Side-chain variants of a minibinder against the immunity protein Imm1

The target was Imm1, an immunity protein from Pseudomonadota, and the sequence used may represent one domain of it. The site consisted mainly of β-strands bearing aromatic and aliphatic side chains, bordered by loops and many acidic residues.

Target sequence: MYADDFDGENDVANLDELIEFLDRRPAFNANNFTLTFEEDGFPQLNIFLKNEIAVVYYMDAGENFVSRGKSQEDAVETFYENKLGGEVKLAKSCVVGKDEAIEAAKQFFSTKKRPDVLSWDEL

Starting design, a helical minibinder of 66 residues: REKTRREVAALLRFIISLQNAKFYSEEERARTLAESIEEVADSPLILRLIEEAKEKLTAKLEAAQQ

Co-folded model of the target and the binder:
């Protein structure tokens, strides 16, 4: 599986490698993961992660989904697109726990499909 | 792979900008759109996916205002 983060392009061959890769925090106690099996980039799981929270996107060439969190607060959390910053404002309503996002990545690796450990809103 | 990664990242930035539009100024969103289109100008597939995402998200935002 192709696996990109703040430090660039990587390949993940098994679940143990995936778990180790998902523990990387190169800057801001954060990362931005891009996971895909396909060279065309679809389907793709994208994870914005900082501290103990994340926002997850799933994109499959015209079908786009975002994680549904528990907060109904009309506010943002700031995440980072790259290790130099690249601040990204994401709605708190999309925020899930770090462990839920990691479990979603494991399901995507195992099934090659949109993870069902998360609730999703279609975009 | 590098080119495709940048193109899909541009698509995602555009989707985020529209989805979270109320937290961004109109100028910020217009800049994101212009930059995304410039990044993927030679990719007909990604340009089409940007337009489809724009149509879907715009329709959902309009429906939510009713």
């Amino acid at each position: 599986m192709y696996a990109d983060d703040f430090d660039g392009e990587n390949d993940v061959a098994n679940l143990d490698e995936l778990i180790e890769f998902l523990d990387r925090r190169p800057a801001f106690n954060a990362n931005n993961f891009t996971l895909t099996f396909e060279e065309d980039g679809f389907p793709q799981l994208n994870i914005f992660l900082k501290n103990e929270i994340a926002v997850v996107y799933y994109m499959d060439a015209g079908e786009n989904f975002v994680s549904r969190g528990k907060s109904q607060e009309d506010a943002v959390e700031t995440f980072y697109e790259n290790k130099l910053g690249g601040e990204v404002k994401l709605a708190k309503s999309c925020v899930v726990g770090k462990d839920e996002a990691i479990e979603a990545a494991k399901q995507f690796f195992s099934t090659k499909k949109r993870p069902d450990v998360l609730s999703w809103d279609e975009l | 792979r590098e080119k495709t990664r940048r193109e899909v990242a541009a698509l995602l930035r555009f989707i985020i900008s529209l989805q979270n539009a109320k937290f961004y100024s109109e100028e910020e969103r217009a800049r994101t759109l212009a930059e995304s289109i410039e990044e993927v100008a030679d990719s007909p597939l990604i340009l089409r996916l940007i337009e489809e995402a724009k149509e879907k998200l715009t329709a959902k935002l309009e429906a939510a205002q009713q």

All structures and outcomes came from computational prediction, and none was measured in an experiment. Each round was compared with the working design, the best variant up to that point.

In the starting model, the binder's first helix lay across the strands, with Leu12 and Ile16 against target Phe48 and Tyr57. Binder Arg1 met an acidic patch at one end of this helix, while Phe23 and Tyr24 met target Lys89 at the other. The third helix added contacts around target Phe42 and Leu123.

In round 1, changing binder valine 8 to asparagine was predicted to leave binding about the same. The valine, in the first helix, had rested against target Phe42, whereas the asparagine hydrogen-bonded to the backbone of target Asp40. Binder Gln19 also gained contact with target Val66. The polar bond may have roughly offset the lost nonpolar contact, and the edit was not kept.

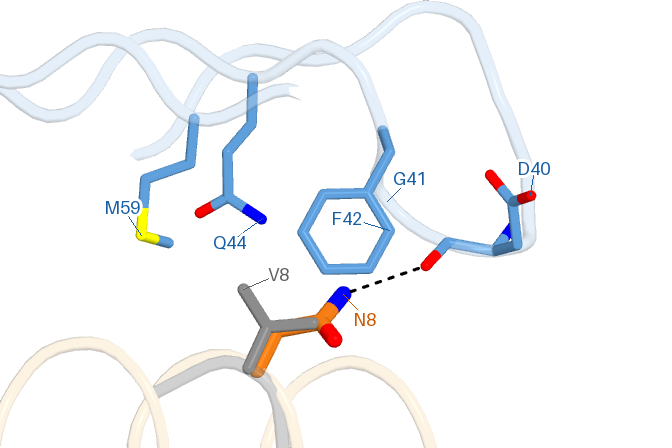
Binder valine 8 (gray) to asparagine (orange), with target Asp40, Gly41, Phe42, Gln44 and Met59 in blue. Here and below, any dashes link polar atoms that lie close in one sampled model; only those that persist from model to model count as bonds in the text.

Round 2 changed leucine 49 to tyrosine in the binder's third helix and weakened predicted binding. The tyrosine retained the leucine's contacts with target Phe42 and Ala61 and also reached Gly62, but binder Arg5 lost its salt bridge to target Asp4. The larger ring may have shifted how the binder sat, and leucine was retained.

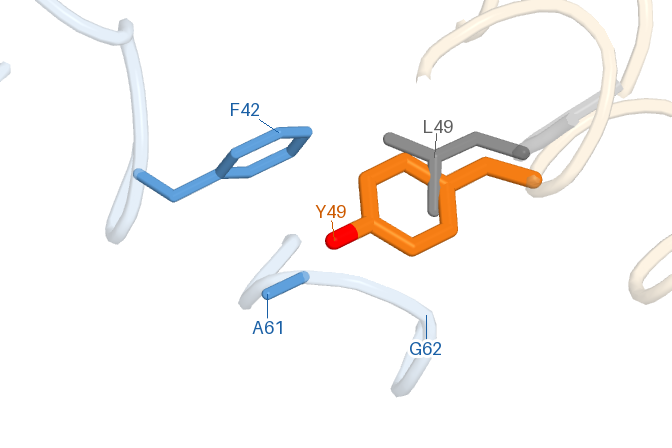
Binder leucine 49 to tyrosine, with target Phe42, Ala61 and Gly62.

Binder arginine 1 to tyrosine, in round 3, was predicted to weaken binding. The arginine had formed salt bridges with target Asp4 and Asp11, bonded to the backbone of Asn10 and lain against Tyr2 and Glu9. The tyrosine touched only target Tyr2 and Glu39. A new hydrogen bond from binder Thr4 to the target Glu39 backbone apparently could not make up for the lost charge pairing.

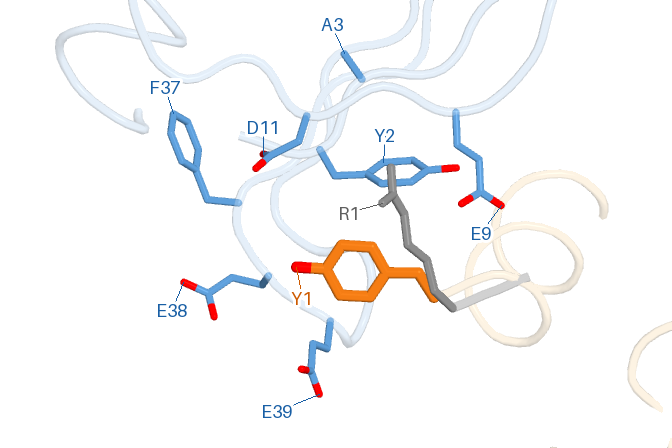
Binder arginine 1 to tyrosine, with target residues including Tyr2, Glu9, Asp11 and Glu39.

In round 4, binder arginine 5 to aspartate made little difference to predicted binding and was not adopted. The edit removed a salt bridge to target Asp4 and put a negative charge near target Asp4 and Glu9. These contacts did not explain the tolerance, which suggested that this first-helix salt bridge contributed little.

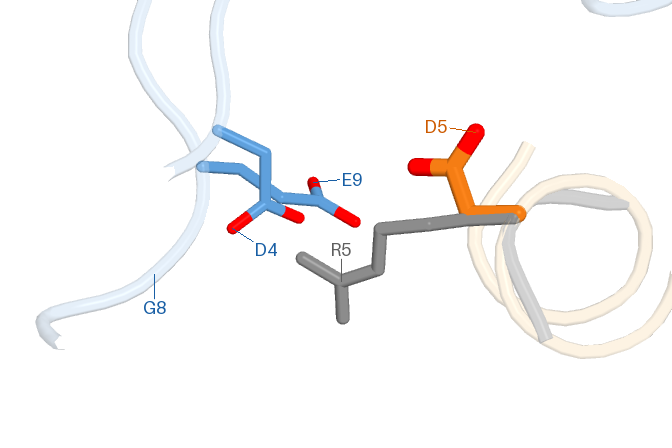
Binder arginine 5 to aspartate, with target Asp4, Gly8 and Glu9.

Round 5 changed binder tyrosine 24 to aspartate, which was predicted to weaken binding greatly. From the loop after the first helix, the tyrosine had leaned on target Lys89 and hydrogen-bonded to its backbone. The variant could not be placed reliably on the target, so its contacts were unknown. Aspartate can pair with lysine, but it probably lacked the reach and broad surface needed here.

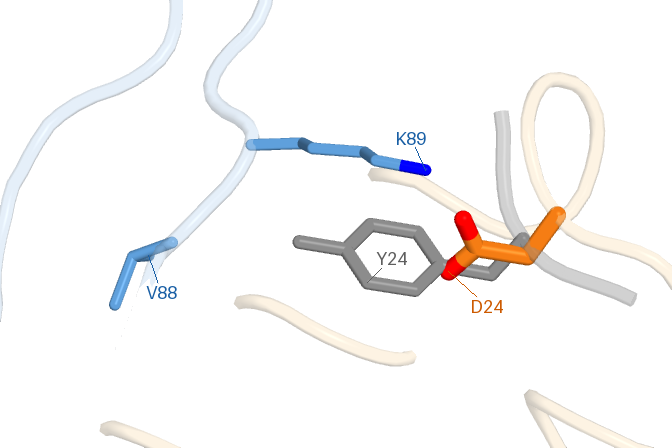
Binder tyrosine 24 to aspartate, with target Val88 and Lys89.

With binder isoleucine 15 to tryptophan in round 6, predicted binding became far weaker. The isoleucine had sat midway along the first helix against target Asn64. No dependable arrangement of the complex emerged for the tryptophan, so crowding by its large ring remained only a plausible explanation.

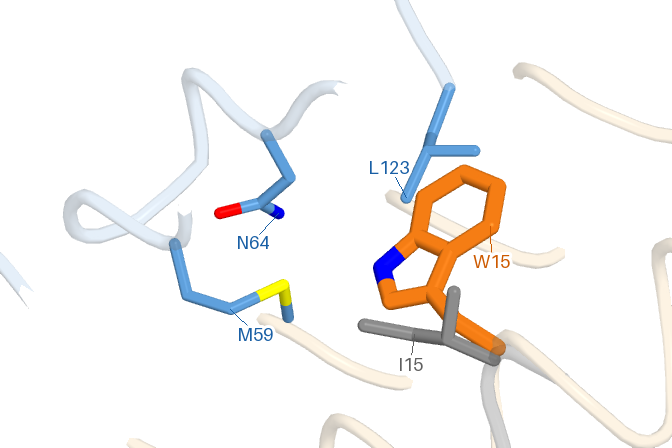
Binder isoleucine 15 to tryptophan, with target Met59, Asn64 and Leu123.

Round 7 tried binder tyrosine 24 to glutamine, and binding was predicted to weaken. The glutamine made no lasting contact with target Lys89, and neighbouring Phe23 lost its backbone hydrogen bond to that lysine. Binder Asn20 bonded to the Lys89 backbone instead, while binder Arg5 let go of target Asp4. Together with the aspartate result, this suggested that the tyrosine ring helped seat this end of the helix.

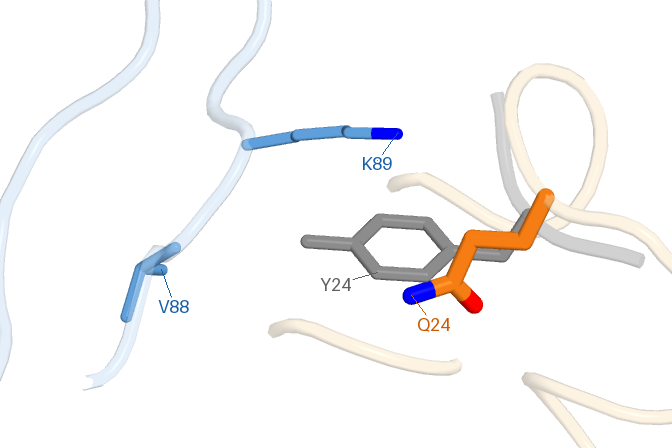
Binder tyrosine 24 to glutamine, with target Val88 and Lys89.

Round 8 combined binder leucine 18 to phenylalanine with alanine 41 to lysine, and the pair was predicted to strengthen binding. Neither position 18 in the first helix nor position 41 in a loop consistently touched the target, before or after. Binder Arg1 gained a salt bridge to target Glu9, but the contacts gave no direct explanation, and neither edit could be credited alone. Both entered the working design.

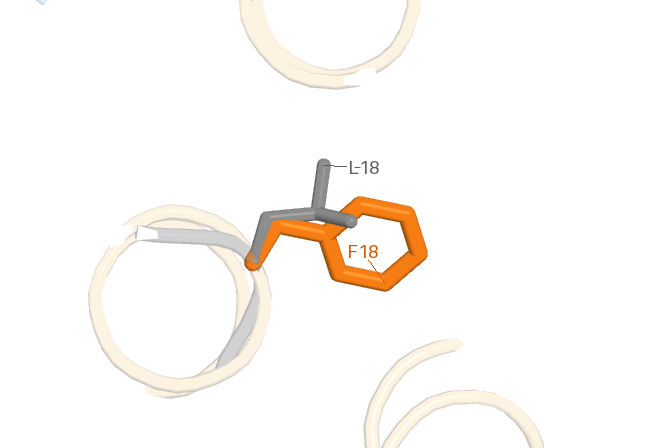
Binder leucine 18 to phenylalanine, with no target residue near enough to draw.

In round 9, binder threonine 4 to arginine and leucine 11 to tryptophan together weakened predicted binding sharply. Position 4 stayed against target Asp40, while the tryptophan extended the leucine's contact with target Phe42 to Met59, Ala61 and Asn64. However, binder Ile15 lost target Asn64, and binder Arg1 lost its bonds to target Asp4 and Asn10. The bulky ring may have displaced the first helix, although its effect was not isolated.

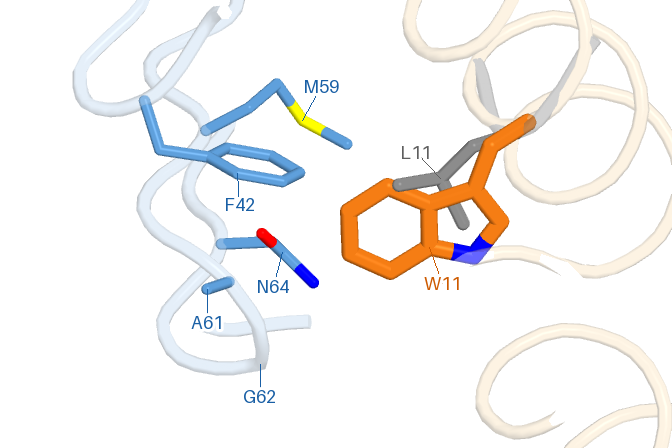
Binder leucine 11 to tryptophan, with target Phe42, Met59, Ala61, Gly62 and Asn64.

Round 10 paired binder valine 8 to methionine with leucine 12 to phenylalanine, and much weaker binding was predicted. The methionine touched target Gly41 as well as Phe42, and the phenylalanine kept the leucine's target partners, Asn46, Phe48, Tyr57 and Met59. Further along, binder Ile15 and Ile16 lost target Asn64 and Leu90, respectively, though binder Asn20 picked up Leu90. The combined bulk may have kept the helix from settling onto the strands.

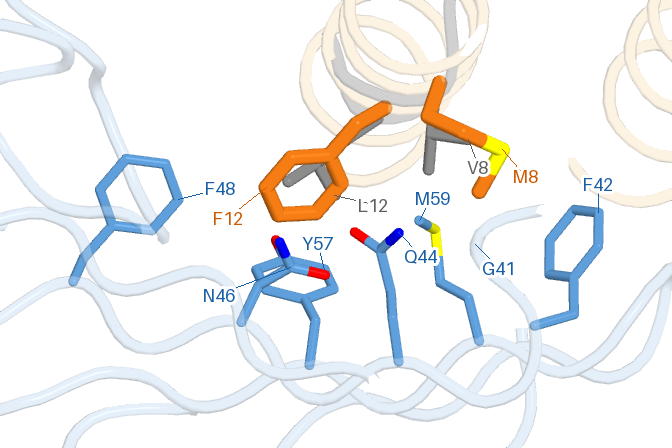
Binder leucine 12 to phenylalanine and valine 8 to methionine, with target residues including Phe42, Phe48, Tyr57 and Met59.

The binder edits of round 11, arginine 1 to asparagine and lysine 56 to asparagine, were predicted to weaken binding. Position 1 exchanged its salt bridges for a backbone hydrogen bond to target Glu39. Position 56, in the third helix, lost its bond to the target Gly62 backbone and only grazed Leu123. The loss at position 1 resembled round 3, but either edit could have contributed.

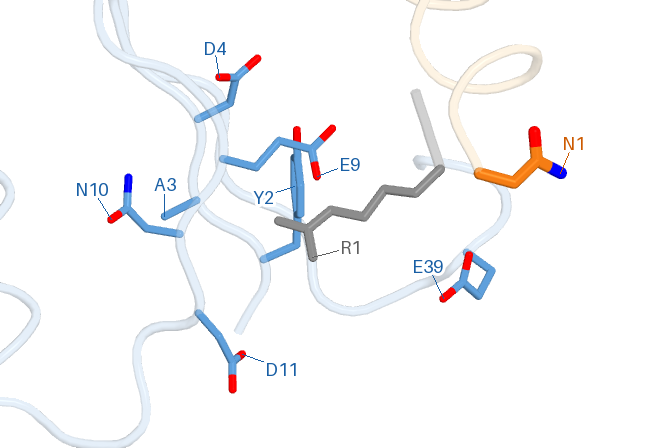
Binder arginine 1 to asparagine, with target residues including Asp4, Glu9, Asp11 and Glu39.

Round 12 repeated binder valine 8 to asparagine, which was now predicted to strengthen binding and was carried forward. The asparagine again bonded to the target Asp40 backbone, but this time it also preserved the valine's contact with target Phe42. Adding the bond without giving up that contact may explain the difference from round 1, when the working design lacked Phe18 and Lys41.

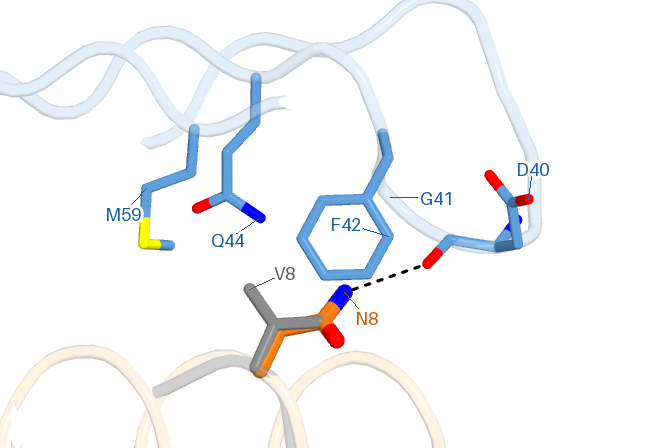
Binder valine 8 to asparagine, with target Asp40, Gly41, Phe42, Gln44 and Met59.

In round 13, binder arginine 1 to lysine with leucine 49 to phenylalanine gave weaker predicted binding. Although still positive, the lysine lost the salt bridges to target Asp4 and Asp11 and merely brushed Glu39. The phenylalanine, like the earlier tyrosine, added target Gly62 to Phe42 and Ala61. This round could not apportion the loss between the edits.

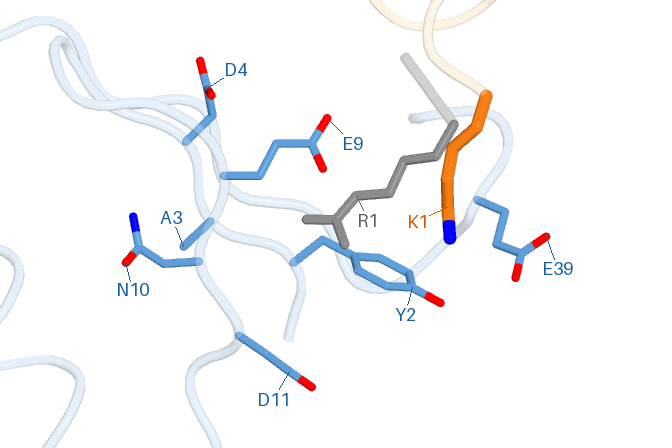
Binder arginine 1 to lysine, with target residues including Asp4, Asn10, Asp11 and Glu39.

Round 14 changed binder lysine 22 to glutamate, a charge reversal predicted to weaken binding. Near the end of the first helix, the lysine had formed a salt bridge with target Asp74. The glutamate placed a negative charge beside that same aspartate, probably turning attraction into repulsion.

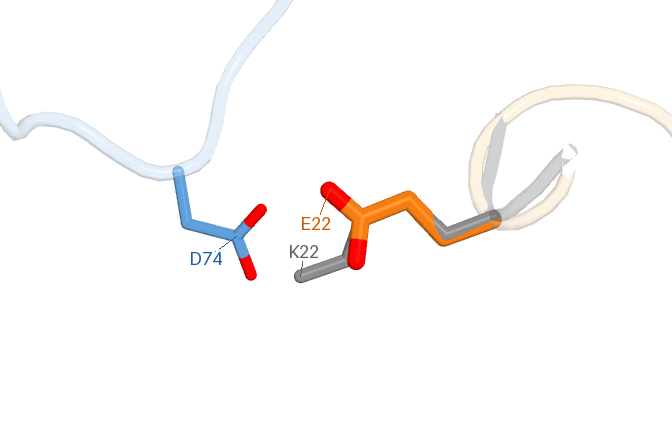
Binder lysine 22 to glutamate, with target Asp74.

Binder glutamate 2 to asparagine and asparagine 20 to tryptophan, combined in round 15, were predicted to weaken binding substantially. The first edit removed a negative charge near target Glu9. The second gave up a hydrogen bond to the target Ala91 backbone, with the tryptophan bonding to target Tyr57 and lying against Leu90, Ala91 and Cys94. Binder Asn8 lost its bond to target Asp40, and binder Ile15 and Phe23 lost target Asn64 and Asp74, respectively. These scattered losses suggested a shifted helix, though neither edit was tested alone.

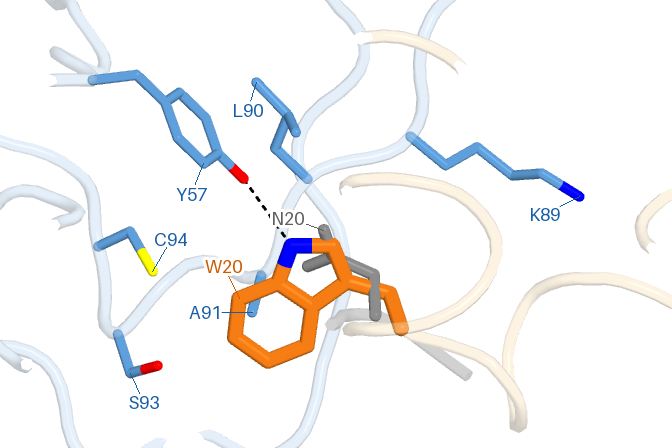
Binder asparagine 20 to tryptophan, with target residues including Tyr57, Leu90, Ala91 and Cys94.

In round 16, binder isoleucine 50 to phenylalanine greatly weakened predicted binding. Neither side chain at this third-helix position held a contact with the target, and a new salt bridge between binder Glu28 and target Lys89 did not explain the result. The ring may have disturbed the binder's own fold.

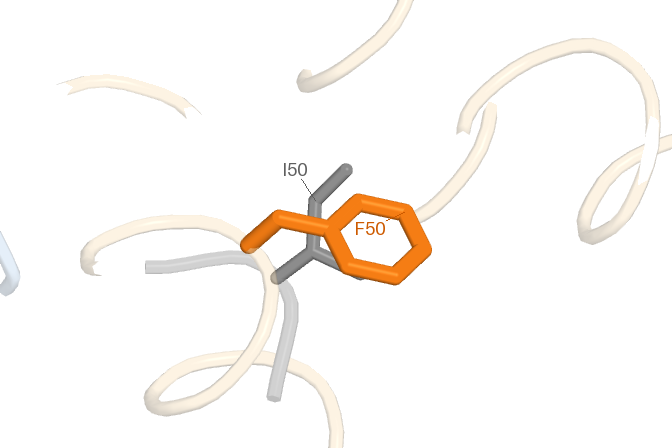
Binder isoleucine 50 to phenylalanine, with no target residue close enough to show.

Round 17 changed binder glutamine 19 to phenylalanine and was predicted to weaken binding. The glutamine had lain against target Tyr57 and Leu123 and hydrogen-bonded to the tyrosine, whereas the phenylalanine kept only Leu123. Binder Asn20 also lost its bond to target Ala91, and binder Leu57 parted from target Leu123. The position appeared to suit a polar partner for the tyrosine hydroxyl.

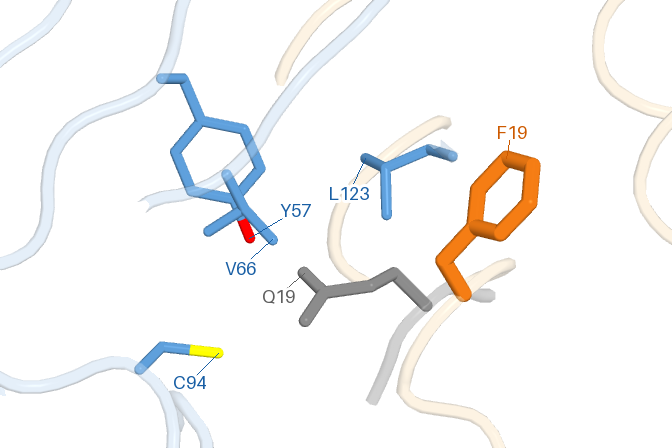
Binder glutamine 19 to phenylalanine, with target Tyr57, Val66, Cys94 and Leu123.

Binder arginine 1 to lysine, made alone in round 18, weakened predicted binding. The lysine paired with target Glu39 and abandoned the arginine's contacts with target Tyr2, Asp4, Asn10 and Asp11. Positive charge alone thus seemed insufficient. Arginine's flat guanidinium group can bond to several acceptors at once, which may be why tyrosine, asparagine and lysine all failed to reproduce its network.

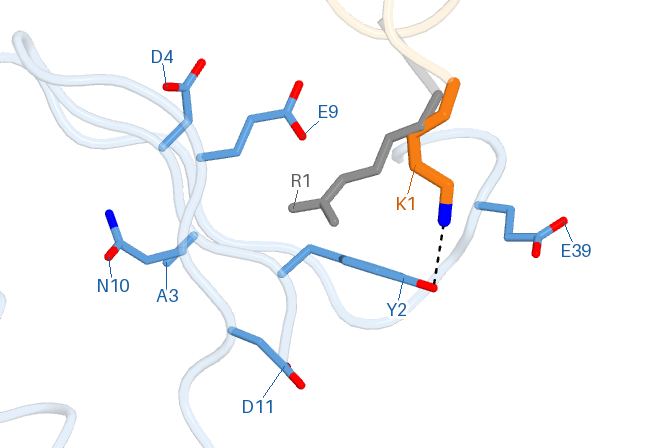
Binder arginine 1 to lysine, with target residues including Tyr2, Asp4, Asp11 and Glu39.

In round 19, binder phenylalanine 14 to valine was predicted to strengthen binding and was kept. Neither residue steadily engaged the target, but adjacent Ile15 gained contact with target Met59. The smaller side chain may have acted indirectly, letting the first helix fit more closely.

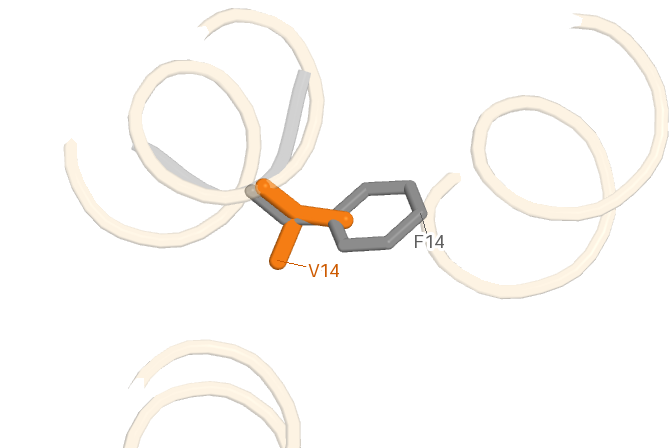
Binder phenylalanine 14 to valine, with no target residue within drawing range.

The best design overall carried valine 8 to asparagine, phenylalanine 14 to valine, leucine 18 to phenylalanine and alanine 41 to lysine. Its interface was modelled with confidence, and it was predicted to bind far more strongly than the starting design.

Final sequence: REKTRRENAALLRVIISFQNAKFYSEEERARTLAESIEEVKDSPLILRLIEEAKEKLTAKLEAAQQ

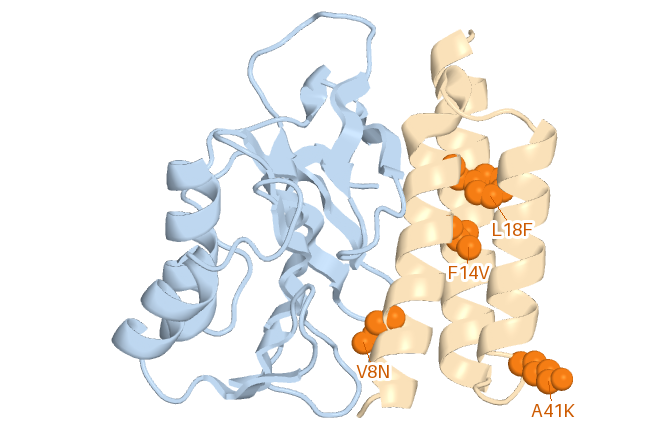
The whole final complex, with the target pale blue, the binder pale orange and the side chains that differ from the start as orange spheres.

Overall, the predictions favored a first helix with medium-sized aliphatic side chains, binder Leu11, Leu12, Ile15 and Ile16, over target Phe42, Phe48, Tyr57 and Met59, supported by Ile46 and Leu49 from the third helix. Around this core they favored arginine at binder position 1 for target Asp4 and Asp11, lysine at 22 for target Asp74, and amides at 19 and 20 for target Tyr57 and the Ala91 backbone. Aromatic residues at binder positions 23 and 24 held the region around target Lys89.

The predictions also favored valine at binder position 14 and the pairing of Phe18 with Lys41, all outside direct contact. Asparagine at 8 helped in only one background and had no steady contact in the final model. The changes to avoid were replacing binder Arg1, putting aspartate or glutamine at 24, placing an acid at 22, and introducing large rings at 15, 19, 49 or 50. Rings at 11, 12 and 20 were also disfavored, although that evidence came only from paired edits.